Our target is an AtuA-like ferredoxin-fold domain protein from Actinomycetes, possibly one domain of a larger chain.

Here is its sequence: MTVVTRRLWDIAHARAGDKGDSSILLLRTYPGEDFGTLVAVLTVARVAEHFQVPADAVSITPVPRLSALTLVVRGGLAGGVTRSPRVDPHGKTLSGHLLDLRVPWPVSDRHPDVEAS

We start from this nanobody: QVQLQESGGGLVQAGGSLRLSCTYSGQTSNIGLLGWFRQAPGKERETVATIAVTFDVPQYADAVKGRFTISRDNAKDTVYLEMNSLKPEDTAVYYCASLSVYGDASGYFNWGQGTQVTVSS

Computed backbone of the complex, before any changes:
Amino acid sequence: MTVVTRRLWDIAHARAGDKGDSSILLLRTYPGEDFGTLVAVLTVARVAEHFQVPADAVSITPVPRLSALTLVVRGGLAGGVTRSPRVDPHGKTLSGHLLDLRVPWPVSDRHPDVEAS
Amino acid sequence: QVQLQESGGGLVQAGGSLRLSCTYSGQTSNIGLLGWFRQAPGKERETVATIAVTFDVPQYADAVKGRFTISRDNAKDTVYLEMNSLKPEDTAVYYCASLSVYGDASGYFNWGQGTQVTVSS
């Protein structure tokens, strides 16, 4: 069992909306990706750092029946990401920003046919 | 560093029950996942059950669903595996493990020493 770094873009798909001053995201694993691992590695602290907001501005709620996480981020791209003038909220979607996040991911020491090629 | 110590292994008759315990200590604030893994002789180590620390949401291997229950007592820094309806195929060394997760997207496993479970027919 080893640990690699993966980008959420490769693990799950996301969509986003707004509610007041908060961003609401749904992050859903692709078929074949382990939802339990995503729940374990996508912590409030990591999301808060990525969106440049305080930890108490982030809420994560699992929806296991859908293999999905609901994220609520207060002051997300409007607050945290705009501290970087090169991140334009109109030029980069909220879900696209989330999917750039990198996480540790356990993998088997022996991977079948895909790794052999 | 996280230190993990398993206990509760032993010999049990098929159809019987056993409860494994694992205490964890050290740098526990970075743990994202706790879990039980097993390795039978001549086989690779496999996942049995995991629990995500933030939500206490369990996941189970298909071979143990409905028979095994993972749970956590956060006050005692302990994770449990309650094993019911045990089969000879469940015979293995059972390992407790944690996955530590860090802000730079790095992570690593910490492993206990293992506890033997033997299920006789």
């Amino acid at each position: 069992m080893t640990v690699v770094t993966r980008r959420l873009w490769d693990i799950a798909h996301a969509r986003a909306g707004d509610k007041g001053d908060s961003s609401i995201l749904l992050l859903r694993t692709y078929p074949g990706e382990d939802f339990g691992t995503l729940v374990a590695v996508l912590t409030v602290a990591r999301v808060a750092e990525h969106f440049q907001v305080p930890a108490d501005a982030v809420s994560i709620t699992p929806v296991p029946r859908l293999s999905a996480l609901t994220l609520v981020v207060r002051g997300g791209l409007a607050g945290g990401v705009t501290r970087s003038p090169r991140v334009d909220p109109h030029g980069k979607t909220l879900s696209g920003h989330l999917l750039d996040l990198r996480v540790p991911w356990p993998v088997s020491d022996r991977h079948p046919d895909v790794e052999a090629s | 560093q996280v230190q993990l110590q398993e206990s509760g292994g032993g010999l049990v008759q098929a159809g019987g029950s056993l409860r494994l315990s694992c205490t964890y200590s050290g740098q526990t604030s970075n743990i994202g996942l706790l879990g039980w893994f097993r390795q039978a002789p001549g086989k690779e180590r496999e996942t049995v059950a995991t629990i995500a620390v933030t939500f206490d949401v369990p996941q189970y291997a298909d071979a143990v669903k409905g028979r095994f229950t993972i749970s956590r007592d956060n006050a005692k820094d302990t994770v449990y595996l309650e094993m019911n309806s045990l089969k000879p195929e469940d015979t293995a060394v059972y390992y407790c493990a944690s996955l530590s997760v860090y802000g730079d997207a790095s992570g690593y496993f910490n492993w206990g020493q293992g506890t033997q479970v033997t299920v006789s027919s």

Numbering runs sequentially along each chain, without an antibody scheme. The site on the target combines helical residues from Phe35 to Glu49, the N-terminus, and strands carrying Ile60, Pro62 and Arg102 through Pro106. Every structure and outcome here is a computer prediction, and nothing has been measured. Each step is compared with the best design so far, the baseline.

We begin with D56G in the binder's CDR2, where Asp56 has no lasting contact with the target. Swapping in glycine is predicted to leave a weaker binder. The variant cannot be placed reliably, perhaps because glycine loosens the loop.

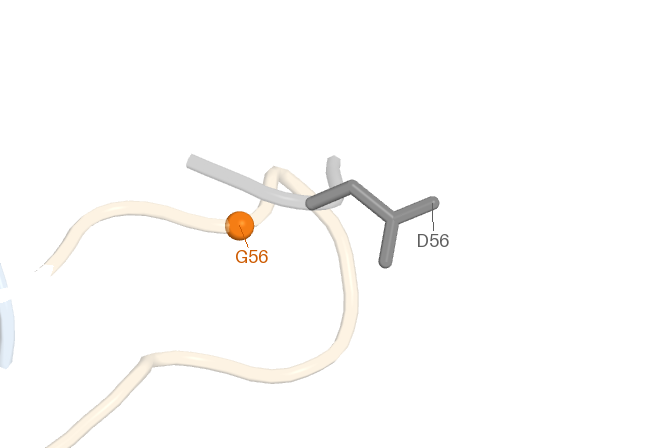
D56G, with no target residue near enough to draw; close-ups show the old side chain in gray, the new in orange and target residues in blue. Throughout, dashed lines are the polar contacts of just the one model drawn; the discussion ignores those that don't recur across predictions.

Next is L99D in CDR3, where the leucine rests against the target's Pro106. With aspartate installed, the binder is expected to prove far inferior. No dependable pose emerges, and burying a charge against a nonpolar ring is probably costly.

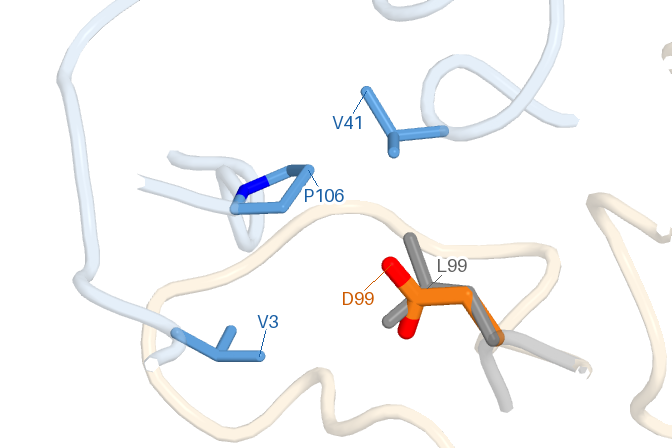
L99D laid onto the earlier pose, with target Val3, Val41 and Pro106.

G107L changes a CDR3 glycine that just grazes the target's Val3 and Pro104. When it is modeled, the complex is greatly destabilized. Its arrangement becomes uncertain, suggesting that leucine lacks room or that the loop needs glycine's backbone freedom.

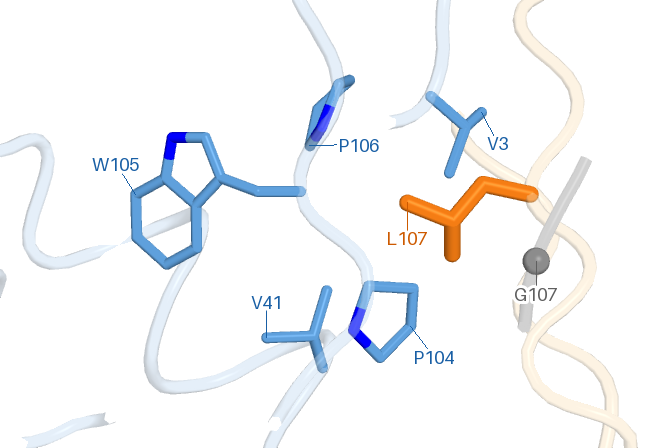
G107L, with target Val3, Val41 and Pro104 through Pro106.

F109D replaces a CDR3 ring lying against the target's Met1, Val3 and Pro106. In silico, affinity declines sharply. The binder finds no settled position, plausibly because a small, charged group cannot cover this hydrophobic patch.

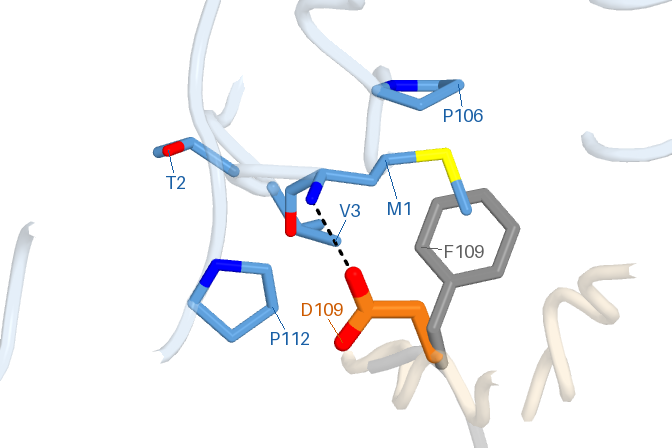
F109D, with target Met1, Val3 and Pro106 among the residues drawn.

In CDR1 we try G32Y, where glycine brushes the target's Ala40. The swap is predicted to leave a much weaker binder. There is no trustworthy pose, and tyrosine may simply be too bulky so near the helix.

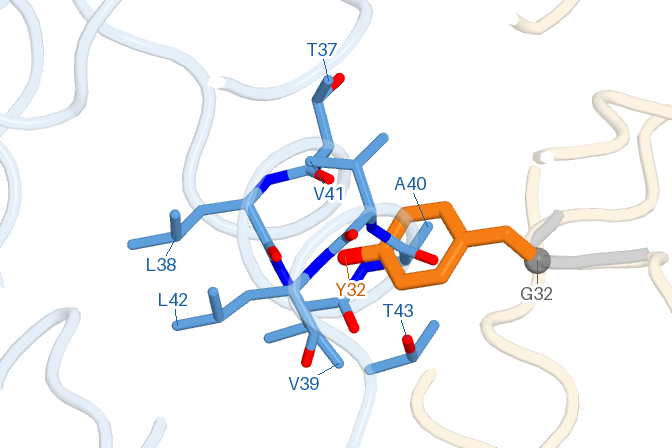
G32Y laid onto the earlier pose, with target Thr37 through Thr43.

Back in CDR2, T54Q changes a threonine with no consistent target contact. With glutamine installed, the binder is predicted to be far superior. Gln54 leans on the target's Val39 and hydrogen-bonds to the backbone of Val39 and Leu42, so its longer reach is the likely reason. In CDR3, Val101 gains a backbone hydrogen bond to the target's Arg46, while Ala105 leaves the target's Arg102 and Val103. This becomes our baseline.

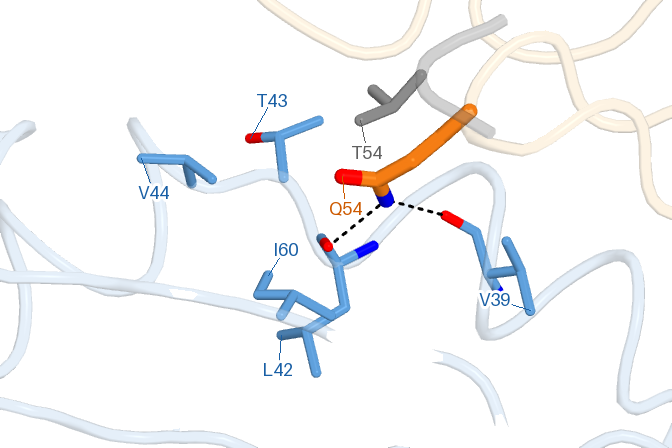
T54Q, with target Val39, Leu42, Thr43, Val44 and Ile60.

G107P returns to the glycine skimming the target's Val3 and Pro104. The modeled complex is destabilized. Proline does sit against Pro104, but the binder's Val101 loses the target's Val41. As with leucine, added bulk or lost flexibility may be responsible.

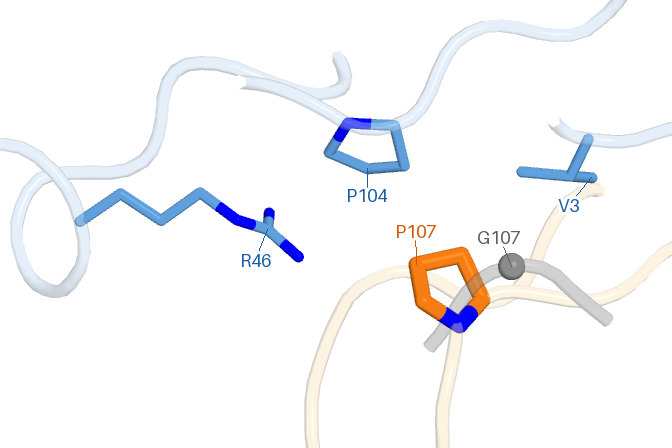
G107P, with target Val3, Arg46 and Pro104.

Now consider A52H, at a CDR2 alanine tucked against the target's Val39 and Ala40. Computed affinity falls far below the baseline. The binder adopts a different pose, with histidine touching the target's Gln52 and hydrogen-bonding to its Gly75 backbone. The ring presumably cannot fit where the methyl group did.

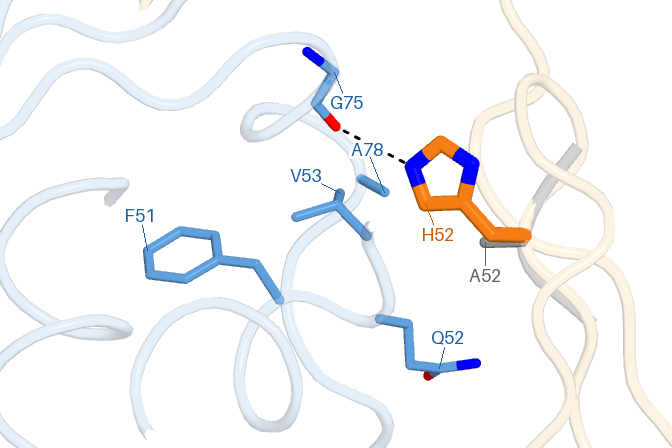
A52H with the old binder laid onto the new pose, near target Phe51, Gln52, Val53 and Gly75.

G107F puts a ring at the glycine that lightly meets the target's Val3 and Pro104. This should, by prediction, leave a far weaker binder. No reliable pose is found. Leucine, proline and phenylalanine all point toward a position that is cramped or depends on glycine's flexibility.

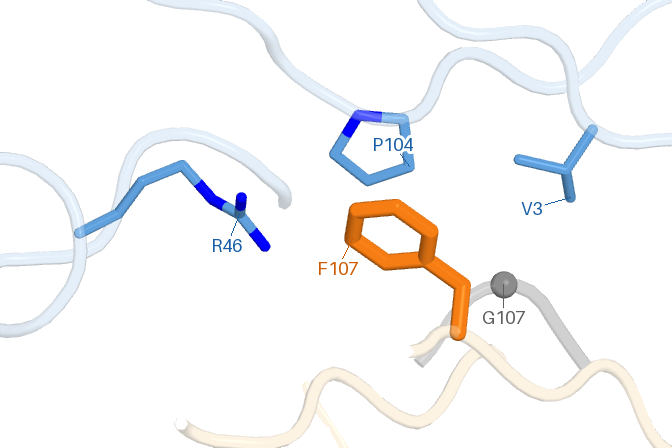
G107F, with target Val3, Arg46 and Pro104.

V53T alters a CDR2 valine that makes no regular contact with the target. With threonine installed, the binder is expected to be superior. Thr53 makes none either, though the binder's Ala105 regains the target's Val103 and Val101 loses its bond to the target's Arg46. These contacts don't explain the gain. We carry V53T forward alongside T54Q.

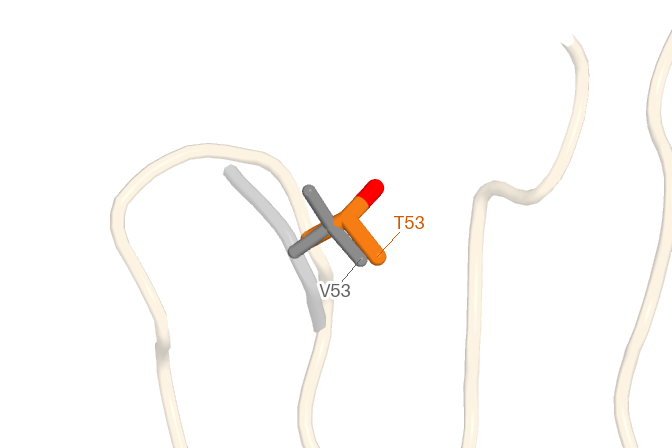
V53T, with no target residue near enough to draw.

Q54N shortens the glutamine that touches the target's Val39 and bonds to the Val39 and Leu42 backbone. When we model it, the complex is destabilized. Asparagine keeps only the hydrogen bond to Val39. Being one carbon shorter, it apparently cannot bridge both residues.

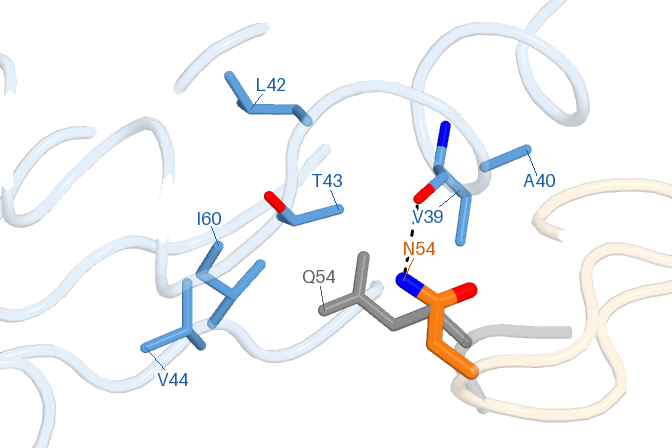
Q54N, with target Val39, Ala40 and Leu42 through Val44.

S106I changes a CDR3 serine in faint contact with the target's Pro104. In silico, affinity drops steeply. Isoleucine meets the target's Val3 and Pro104, but the pose shifts. Although new contacts form elsewhere, the binder's Val101 and Ala105 lose the target's Pro104 and Val103, respectively. The extra bulk probably pushes the loop out of place.

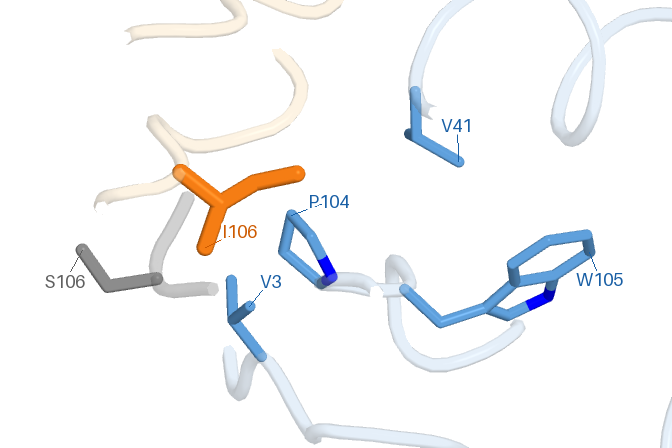
S106I, with target Val3, Val41, Pro104 and Trp105.

Next door is A105P, where alanine lies against the target's Arg102 and Val103 and makes a backbone hydrogen bond to Thr5. Swapping in proline is predicted to leave an about equally good binder. Proline preserves all this and also nestles against Thr5, while the binder's Asp104 gains a backbone bond to the target's Arg46. The loop seems to accommodate the ring without benefit, so alanine stays.

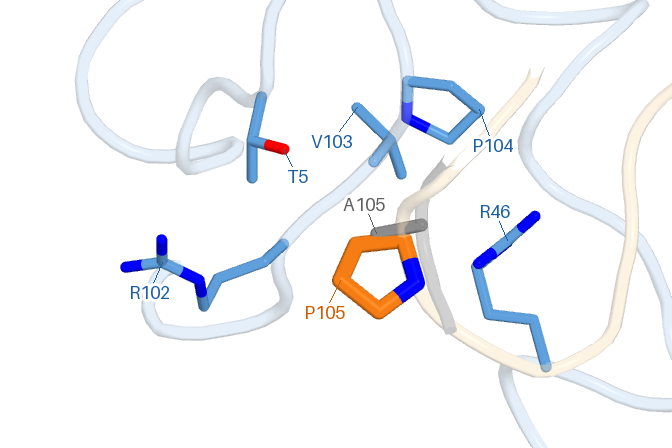
A105P, with target Thr5, Arg46 and Arg102 through Pro104.

Q59Y replaces a CDR2 glutamine resting on the target's Gly36. With tyrosine in place, the predicted binder is much inferior. The ring meets the target's Asp34, the pose moves, and CDR3 loses contacts with the target's Val103 and Pro104. Crowding at one edge may disturb the other.

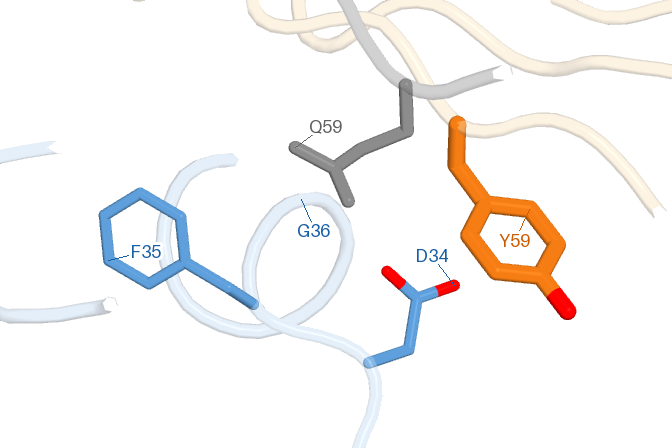
Q59Y, with target Asp34, Phe35 and Gly36.

Y108R changes a CDR3 tyrosine that only grazes the target's Val3. The modeled complex is destabilized. Arginine finds no stable partner. The binder's Val101 and Ser106 gain hydrogen bonds to the target's Arg46, but contacts with its Val103 and Pro104 disappear, which may outweigh them.

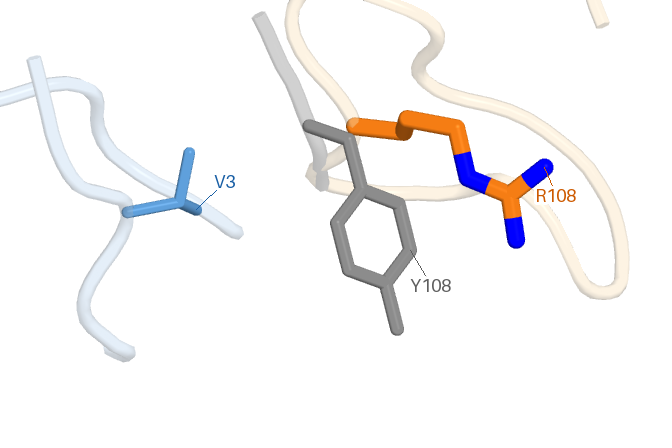
Y108R, with target Val3.

Y108T substitutes that same tyrosine at the fringe of the target's Val3. Computed affinity improves over the baseline. Threonine touches Val3 just as lightly. The binder's framework Phe37 gains the target's Met1, while Gln54, Gln59 and Phe109 each give up some packing. A compact, neutral residue may suit this spot, though the contacts offer no clear explanation. Y108T joins the baseline.

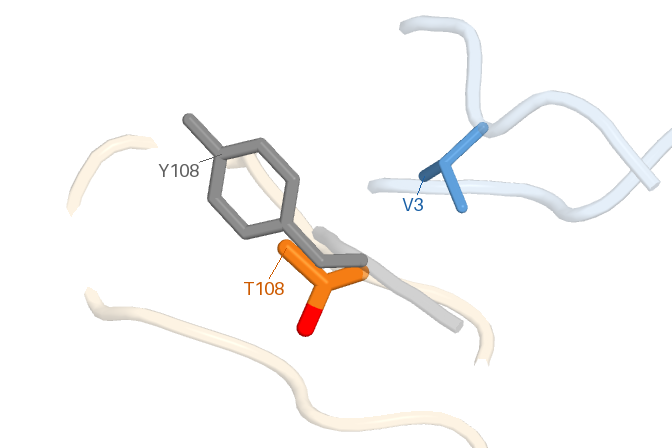
Y108T, with target Val3.

L33I changes the CDR1 leucine lying against the target's Ala40. The swap is predicted to leave a much weaker binder. Isoleucine keeps that contact, but the pose shifts. Despite new packing along the helix, the binder's Val57 loses the target's Pro62, and CDR3 loses backbone hydrogen bonds to the target's Arg46 and Thr5. Branching nearer the backbone may change how the binder seats.

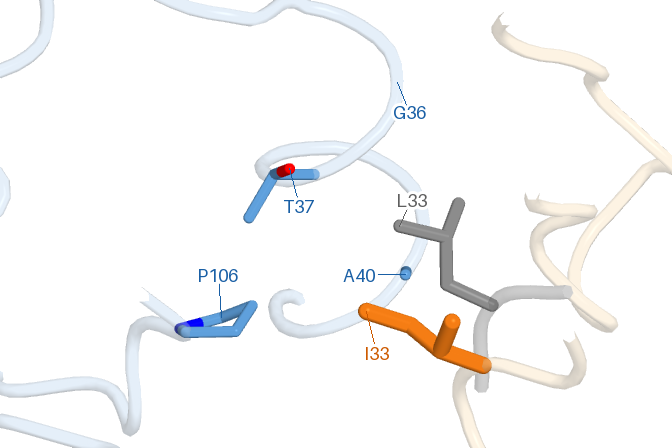
L33I, with target Gly36, Thr37, Ala40 and Pro106.

The best design overall is V53T+T54Q+Y108T, with a confidently modeled interface and far better predicted binding than the start.

Its sequence is: QVQLQESGGGLVQAGGSLRLSCTYSGQTSNIGLLGWFRQAPGKERETVATIATQFDVPQYADAVKGRFTISRDNAKDTVYLEMNSLKPEDTAVYYCASLSVYGDASGTFNWGQGTQVTVSS

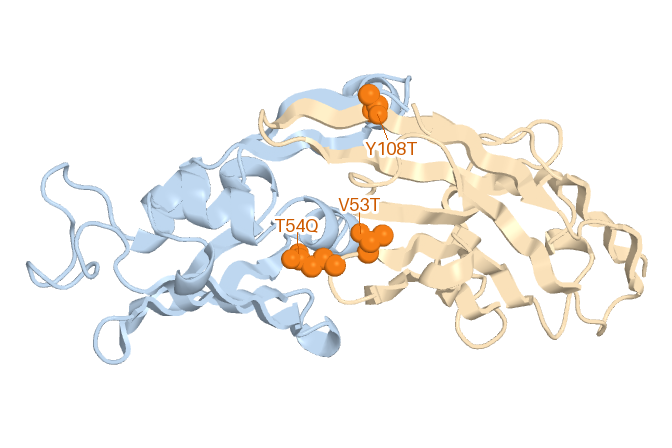
The final complex, with the target pale blue, the binder pale orange and side chains differing from the start as orange spheres.

So what does this target want? The predictions favor a close, largely nonpolar fit. Against the target's Val39 and Ala40, that means a small Ala52, with leucine preferred over isoleucine at binder position 33. Against its Met1 and Pro106, it means the binder's hydrophobic Phe109, with Leu99 also on Pro106. The binder's Phe55 and Val57 cover the target's Pro62, and Val101 covers Pro104, though these were never varied.

The favored polar anchor is the binder's Gln54, long enough to reach the target backbone at both Val39 and Leu42. Alanine or proline serves at binder position 105, and threonine is favored at 53 and 108 for less evident reasons.

On the binder, the predictions argue against aspartate at 99 or 109, arginine at 108, glycine at 56, and added bulk at 32, 52, 59, 106 or 107. A new local contact is worth little here if it unseats the rest of the interface.